The target is a helix-turn-helix transcriptional regulator from Comamonadaceae.

Target sequence: MAKATAEQKPDIMHREKQVLAQFAPVHRTTWWRWVKAGLAPKPVPIGPHAVAWRESELAAWQKGEWKPVAAAGSSPSPA

Starting antibody Fv, with heavy (HC) and light (LC) chains each numbered sequentially: VH: QVQLQQPGSELVRPGASVKLSCKASGYTFKFEFFHWVKQRPGQGLEWIGNILLYNGKTNYNEKFKRKATLTVDTSSNTAYMELSSLTSEDSAVYFCTVDGLRYWGQGTSVTVSS VL: DVVMTQTPLSLPVSLGDQASISCRSSQSLLDEYGNNDLHWYLQKPGQSPKLLIYKAYDRDSGVPDRFSGSGSGTDFTLKISRVEAEDLGVYFCSQDTKTPWTFGGGTKLEIK

Predicted starting complex, target first:
């Protein structure tokens, strides 16, 4: 059953530059538009004005296993 | 490179409707939004709204919600905007864009003539 | 709506001059992720707008390094360190922090 949790590994956090270089080779503005539109994982805060992404979510997104948030009709930060 | 093809001009009568097209060719992203922008002389640029190619979901500037209807044809990578109940205030150049407002078509000049 | 105010409306220059264009927003453009969602475009006569600077500071691909953006929150500036003939046209700022997305009224860069 949950064999992926038999040995808990710390979830590695990636800053934007690493995300664009290693997981999402797209323009910086494209990535942020997808994040704001719920089409890519939202980052977590790691300090004042600083965010990072969990490697587990980035990997799932890259493999097509991450589920996009349903398109929000009223939140109009579309990509 | 992505290219956006729009017809150059449309001449229409007041009260009629017009349907503008924007065909994307070249590379497009999985989550491509087509955006539409109006430009009148002296009025600057106005964002009309967008539509997601994947599922046809739309977001409208409230100002244009009763004027413009956005649709897409996913099989041809073509976005459409229908403008209804045309008046002289609708005479403008209408641009489509992809990747946000990064790549722009050359625009369609719509002239509403009595 | 977020109001974008550009100054000056017209900026006459000689080639080789430095040019500075201001854009002020009615609300902060600093988003929850720490990005300033302010963008600069150039529209040459008879052409569509072309993206120059995105997220206040970053040049788009192929934009010469004589273009630079600065500012934060509600006050932003585009500078051209040495104006060339190809830089003439109308400059727009835009915001995409809040819908509807809005643009400044434009600044015409023209030869004296």
């Amino acid at each position: 059953m949950a064999k992926a949790t038999a040995e808990q590994k710390p979830d590695i956090m990636h800053r934007e530059k690493q995300v664009l270089a290693q997981f999402a080779p797209v323009h910086r503005t494209t990535w942020w538009r997808w994040v704001k539109a719920g089409l890519a994982p939202k980052p977590v805060p790691i300090g004042p004005h600083a965010v990072a992404w969990r490697e587990s979510e980035l990997a799932a997104w890259q493999k097509g296993e991450w589920k996009p948030v349903a398109a929000a009709g009223s939140s109009p930060s579309p990509a | 490179q992505v290219q956006l093809q729009q017809p150059g001009s449309e001449l229409v009568r007041p009260g009629a409707s017009v349907k503008l097209s924007c065909k994307a060719s070249g590379y497009t992203f999985k989550f491509e939004f087509f955006h539409w922008v109006k430009q009148r002389p002296g009025q600057g640029l106005e964002w009309i709204g967008n539509i997601l190619l994947y599922n046809g979901k739309t977001n409208y500037n409230e100002k244009f919600k009763r004027k413009a209807t956005l649709t897409v044809d996913t099989s041809s990578n073509t976005a459409y905007m229908e403008l209804s109940s045309l008046t002289s205030e609708d005479s403008a150049v209408y641009f489509c864009t992809v990747d946000g407002l990064r790549y722009w078509g050359q625009g369609t000049s719509v002239t509403v003539s009595s | 709506d977020v109001v974008m105010t550009q100054t000056p409306l017209s900026l006459p220059v000689s080639l080789g001059d430095q040019a500075s264009i201001s854009c002020r927003s009615s609300q902060s453009l600093l988003d929850e992720y720490g990005n300033n969602d302010l963008h600069w475009y150039l529209q040459k006569p008879g052409q569509s707008p072309k993206l120059l600077i995105y997220k206040a500071y970053d040049r788009d691909s192929g934009v010469p390094d004589r273009f630079s953006g600065s500012g934060s929150g509600t006050d932003f500036t585009l500078k051209i360190s040495r104006v060339e003939a190809e830089d003439l046209g109308v400059y727009f700022c835009s915001q995409d922090t809040k819908t509807p997305w809005t643009f400044g009224g434009g600044t015409k860069l023209e030869i004296k």

All structures and outcomes here are computed predictions, untested by experiment.

With HC Phe31→Tyr, in CDR-H1, the starting design is predicted to be matched as a binder. Both rings rest against the target's Trp34 and Leu39, and the added hydroxyl finds no partner. Only improvements are carried forward, so the starting design remains the running best.

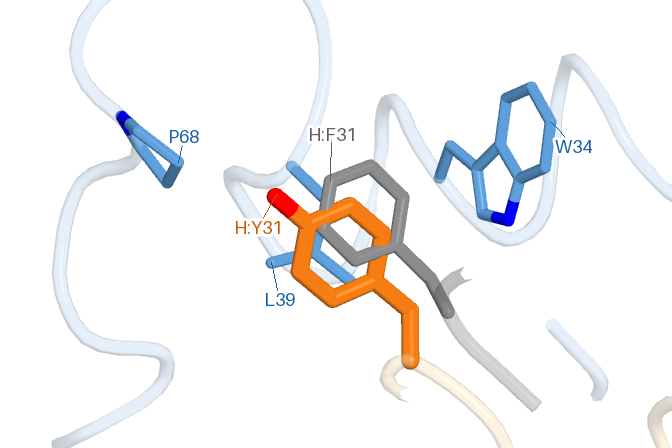
HC Phe31→Tyr beside the target's Trp34 and Leu39, with the old side chain gray, the new one orange and target residues blue. Each close-up shows one of several predicted models, with close polar atoms joined by dashes; some don't hold up in repeat predictions, and the text doesn't count them.

Once LC Asn35→Tyr is made in CDR-L1, the predicted interaction is undermined. The asparagine hydrogen-bonds to the target's Arg28. The variant cannot be placed reliably on the target, so what the tyrosine does in its stead is unknown.

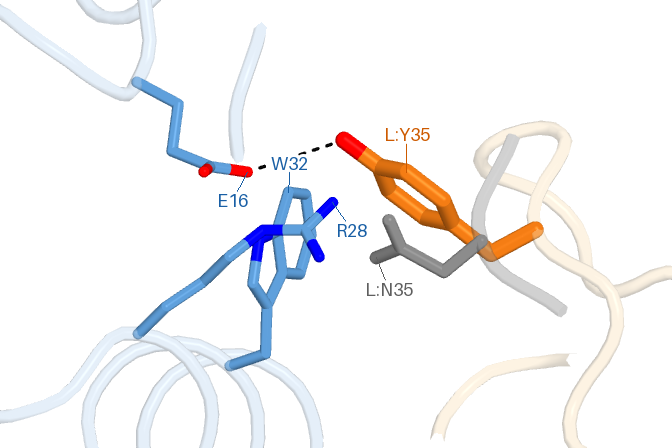
LC Asn35→Tyr with the target's Glu16, Arg28 and Trp32.

The binder is altered by HC Phe31→Glu, and its modelled grip loosens. No trustworthy pose emerges, but a carboxylate is plausibly a poor substitute for a ring against the target's hydrophobic Trp34 and Leu39.

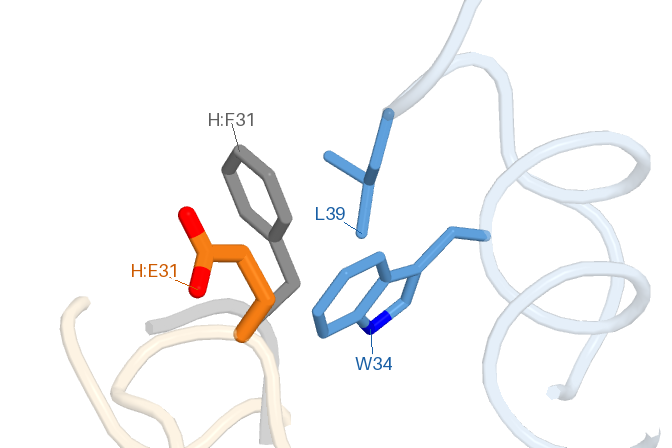
HC Phe31→Glu with the target's Trp34 and Leu39.

The HC Phe31→Val variant is predicted to bind worse than the running best. Its placement is also uncertain. Valine is hydrophobic but short, which suggests that covering the target's Trp34 and Leu39 takes reach as well as a nonpolar surface.

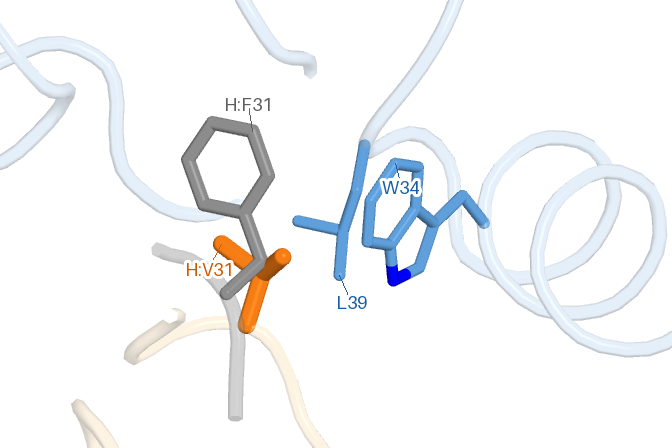
HC Phe31→Val with the target's Trp34 and Leu39.

If HC Arg102→Gln goes ahead in CDR-H3, the running best is predicted to be outperformed. Either side chain lies against the target's His27, but glutamine removes a positive charge from a region that includes the target's Arg28 and Arg33, perhaps easing repulsion. Elsewhere, HC Phe31 gains a backbone hydrogen bond to the target's Trp34, HC Phe33 meets its Arg33 and HC Leu52 its Leu39, while some contacts with its C-terminal tail disappear. This design becomes the running best.

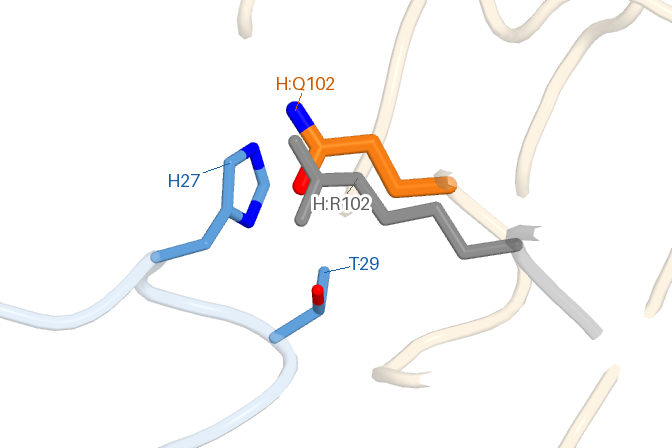
HC Arg102→Gln with the target's His27 and Thr29.

When HC Phe31→Tyr is made on this background, the predicted interaction is essentially preserved. Tyrosine keeps the backbone bond to the target's Trp34 and the packing on Trp34 and Leu39. HC Gln102 picks up hydrogen bonds to the target's Thr29 and Thr30, without a net benefit, and phenylalanine stays.

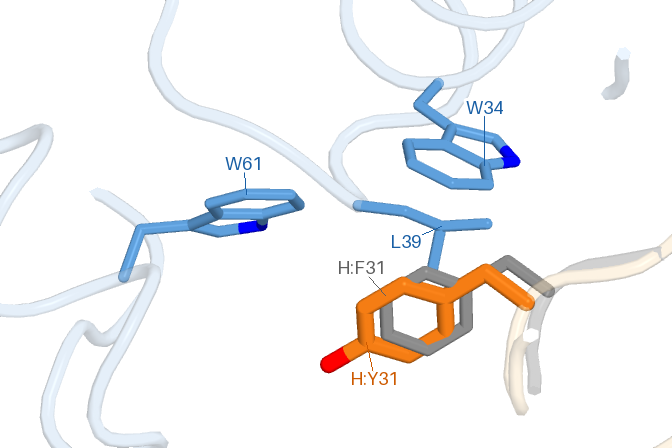
HC Phe31→Tyr with the target's Trp34, Leu39 and Trp61.

The binder next takes HC Phe29→Gly, in CDR-H1, and its predicted grip tightens. The ring lay against the target's Val26 and Trp34, whereas glycine makes no lasting contact. HC Gln102 bonds to the target's Thr29 and Thr30, but it also did so in the previous design, so those bonds are an incomplete explanation. A smaller, more flexible residue may let the loop settle differently. The mutation is kept.

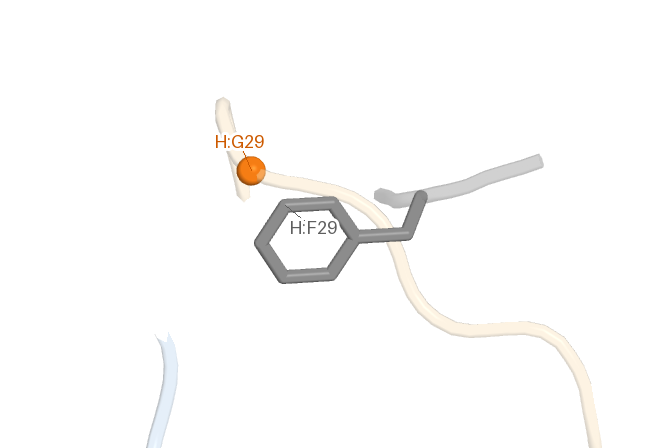
HC Phe29→Gly, with the old binder laid onto the new pose and no target residue near enough to draw.

Compared with this running best, the HC Phe31→Tyr variant is predicted to bind worse. Phenylalanine now only grazes the target's Trp34, and tyrosine restores the backbone bond and the packing on Trp34 and Leu39. However, HC Gln102 loses its bond to the target's Thr29. A local gain may thus be paid for elsewhere in the interface.

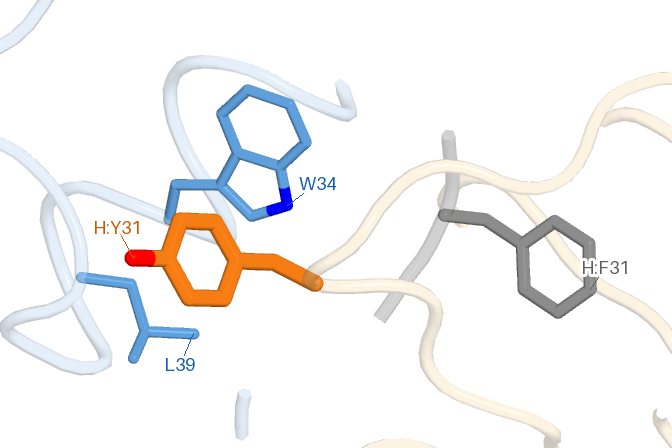
HC Phe31→Tyr with the target's Trp34 and Leu39, the old binder laid onto the new pose.

If LC Asn35→Tyr goes ahead now, the running best is expected to be surpassed. Asparagine bonds to the target's Arg28 and touches its Trp32. Tyrosine gives up the bond but lies against Trp32 and Val51, a hydrophobic patch suited to a ring. LC Tyr54 also reaches the target's Trp32, though it leaves His27. The same mutation hurt the starting design, so its value seems to depend on the intervening HC changes. It is carried forward.

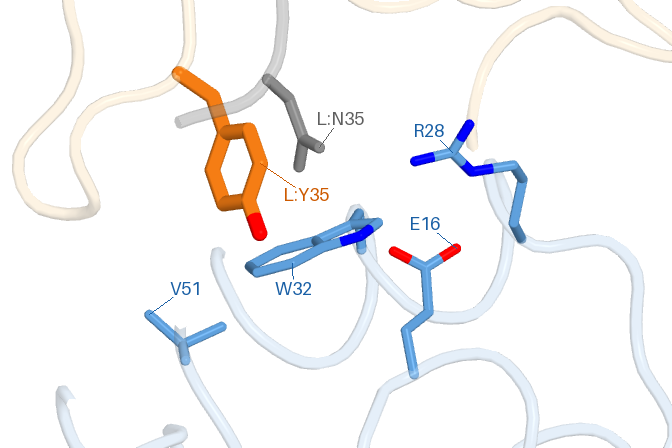
LC Asn35→Tyr with the target's Glu16, Arg28, Trp32 and Val51.

Once HC Gln102→Ser is made, the modelled interaction is severely undermined. Glutamine rests on the target's His27 and Thr29 and hydrogen-bonds to both Thr29 and Thr30. Serine keeps only the Thr29 contacts, probably because it is too short to span the site.

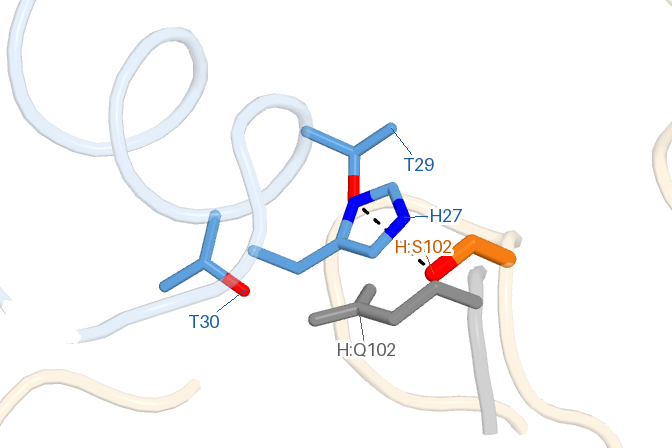
HC Gln102→Ser with the target's His27, Thr29 and Thr30.

The binder is altered by HC Gln102→His + LC Tyr54→Phe, and its predicted grip loosens greatly. Histidine bonds to the target's His27 in place of the two threonines, and the pose shifts. At LC framework position 54, phenylalanine retains tyrosine's packing on the target's Arg28, Thr29 and Trp32. That casts suspicion on the histidine, although the pair cannot be separated.

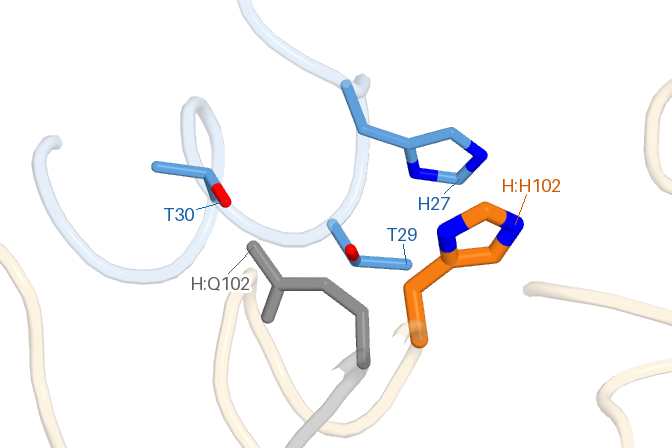
HC Gln102→His with the target's His27, Thr29 and Thr30.

The HC Gly100→Met + HC Gln102→Arg variant is predicted to bind far worse. The glycine sits just within reach of the target's Thr29, Thr30 and Arg33, where methionine may not fit, and arginine brings back the positive charge. Without a reliable pose, either or both could be responsible.

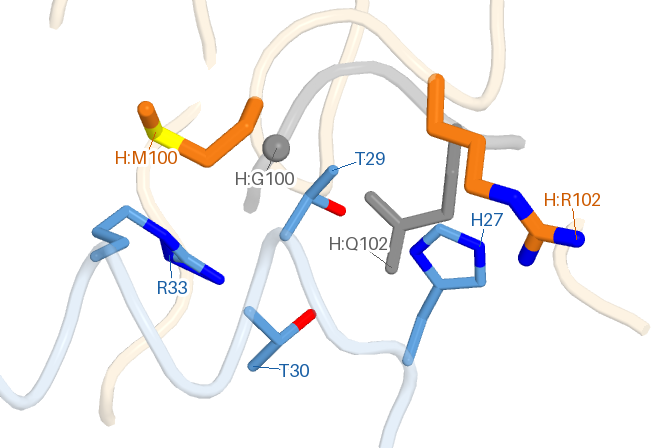
HC Gly100→Met + HC Gln102→Arg with the target's His27, Thr29, Thr30 and Arg33.

If HC Gln102→Asn goes ahead, the running best is predicted to remain by far the better binder. Asparagine still touches the target's His27 and Thr29, but both threonine hydrogen bonds vanish and the pose moves. It offers the same amide on a chain one carbon shorter, so length appears to be critical.

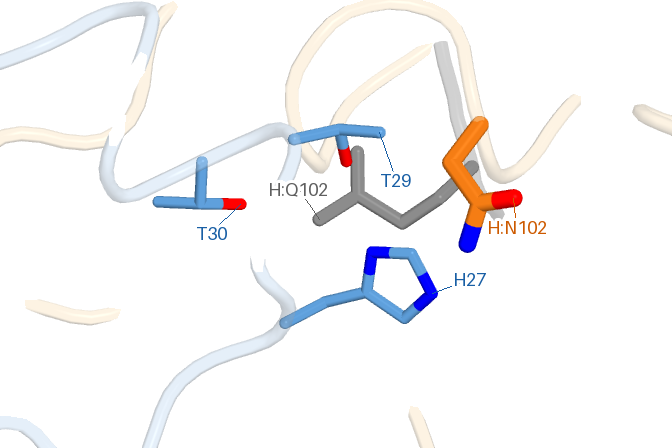
HC Gln102→Asn with the target's His27, Thr29 and Thr30.

Once HC Leu52→Phe is made in CDR-H2, the computed interaction weakens. Leucine only brushes the target's Leu39, and phenylalanine packs against it more fully. The contacts do not explain the loss.

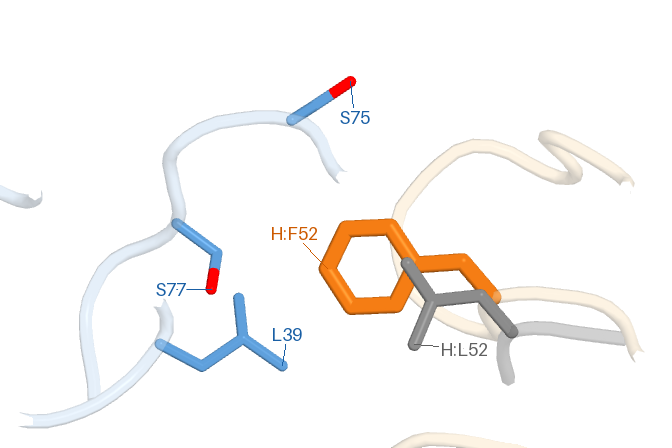
HC Leu52→Phe with the target's Leu39, Ser75 and Ser77.

The binder takes LC Tyr54→Asp, and its modelled grip loosens sharply. Aspartate forms a salt bridge with the target's Arg28 and a hydrogen bond with Thr29, but leaves Trp32. The pose shifts, and HC Phe33 loses the target's Arg33. Burying a charge is costly, and the new salt bridge may not repay that cost.

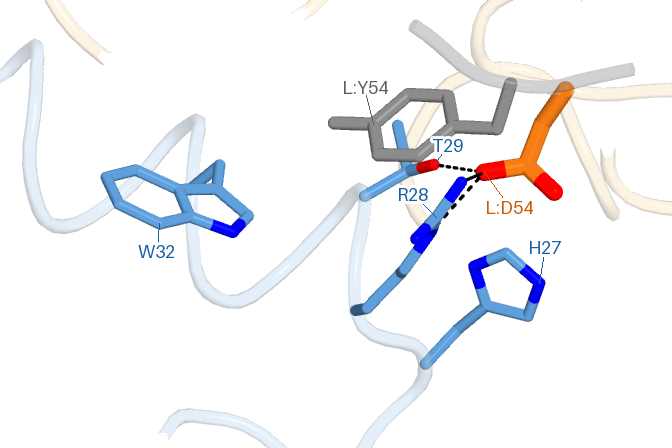
LC Tyr54→Asp with the target's His27, Arg28, Thr29 and Trp32.

The HC Gly100→Ser + LC Tyr33→Lys variant is predicted to bind far worse. The tyrosine, in CDR-L1, covers the target's Trp32, Lys36, Pro43 and Val51. Lysine would remove that ring and put a positive charge near Lys36, while serine adds bulk where glycine lies close to the target. No dependable pose is available to apportion the damage.

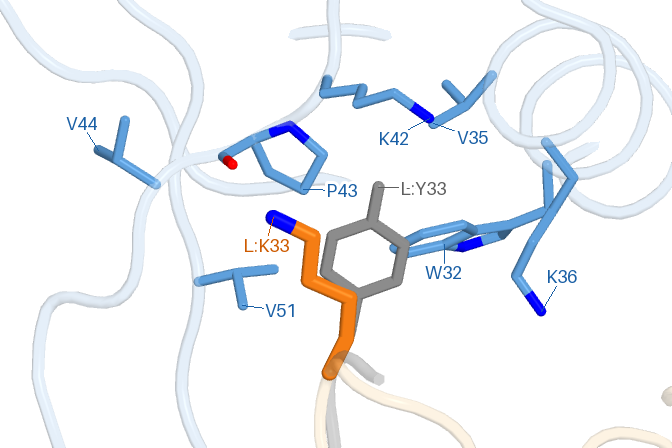
LC Tyr33→Lys, laid onto the earlier design's pose, with target residues including Trp32, Lys36, Pro43 and Val51.

If LC Asp60→Gly goes ahead in CDR-L2, the running best is expected to stay far ahead. Aspartate hydrogen-bonds to the target's His27, while glycine holds no stable contact and the pose shifts. This bond may help fix the binder's orientation, though added backbone flexibility could also matter.

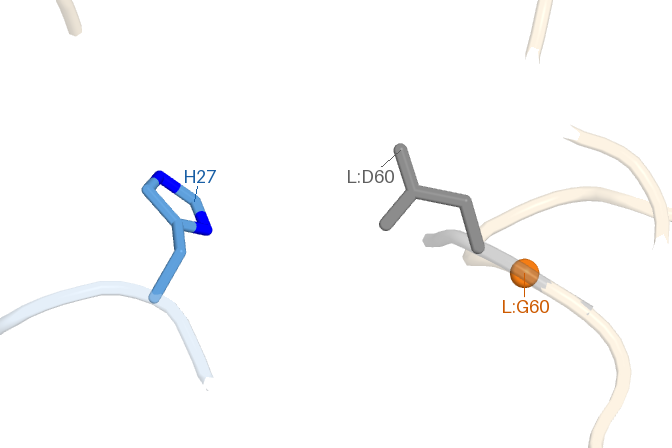
LC Asp60→Gly with the target's His27.

Once HC Phe31→Tyr + LC Tyr54→Thr are made, the predicted interaction is strengthened. Threonine gives up the target's Trp32 but hydrogen-bonds to Arg28 and rests on Thr29, without aspartate's charge. HC Tyr31 turns a glancing contact into a backbone bond to the target's Trp34 and packing on Trp34 and Leu39. HC Lys30 newly engages the target's Trp61, while HC Glu32 leaves Trp34 and Leu39. Neither mutation was tried alone on this background, so the credit belongs to the pair, and both are kept.

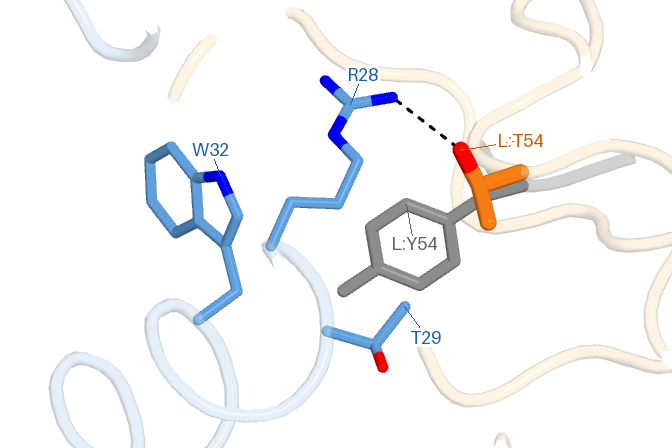
LC Tyr54→Thr with the target's Arg28, Thr29 and Trp32.

This last design is the best overall, with a confidently modelled interface and far better predicted binding than the start. It carries HC Phe29→Gly + HC Phe31→Tyr + HC Arg102→Gln + LC Asn35→Tyr + LC Tyr54→Thr.

Final sequence: VH: QVQLQQPGSELVRPGASVKLSCKASGYTGKYEFFHWVKQRPGQGLEWIGNILLYNGKTNYNEKFKRKATLTVDTSSNTAYMELSSLTSEDSAVYFCTVDGLQYWGQGTSVTVSS VL: DVVMTQTPLSLPVSLGDQASISCRSSQSLLDEYGYNDLHWYLQKPGQSPKLLITKAYDRDSGVPDRFSGSGSGTDFTLKISRVEAEDLGVYFCSQDTKTPWTFGGGTKLEIK

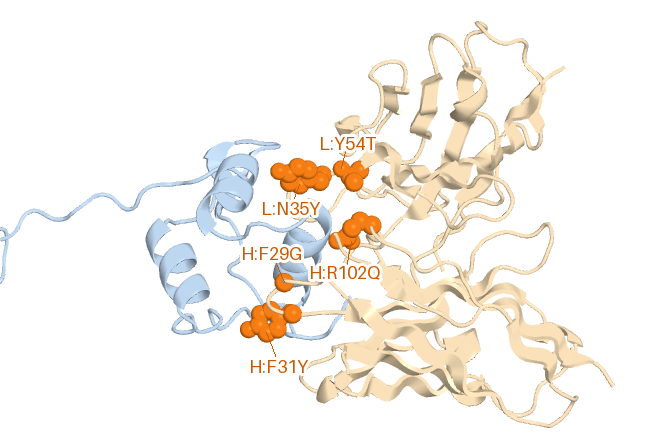
The whole final complex, with the target pale blue, the binder pale orange and the side chains that differ from the start as orange spheres.

For this target, the predictions favor a binder that reads the polar stretch from His27 to Thr30 with well-placed hydrogen bonds. That means glutamine at HC 102, where shorter side chains and arginine fare worse, supported by HC Asp99 on the target's Thr30 and LC Asp60 on its His27. They favor aromatic rings on the hydrophobic patches: HC 31 and 33 on the target's Trp34 and Leu39, and LC 33 and 35 on its Trp32. In the final model, aspartates answer the target's positive charges, with LC 58 at Arg28, LC 96 at Arg33, and LC 31 and 37 at Lys36.

The predictions also favor glycine over phenylalanine at HC 29, and neutral threonine at LC 54 when paired with HC Tyr31. They argue against a small or acidic residue at HC 31, phenylalanine at HC 52, aspartate at LC 54 and, less certainly, enlarging HC Gly100 or placing lysine at LC 33. Extra contacts alone do not ensure a predicted gain, and a mutation is worth reassessing whenever the rest of the binder changes.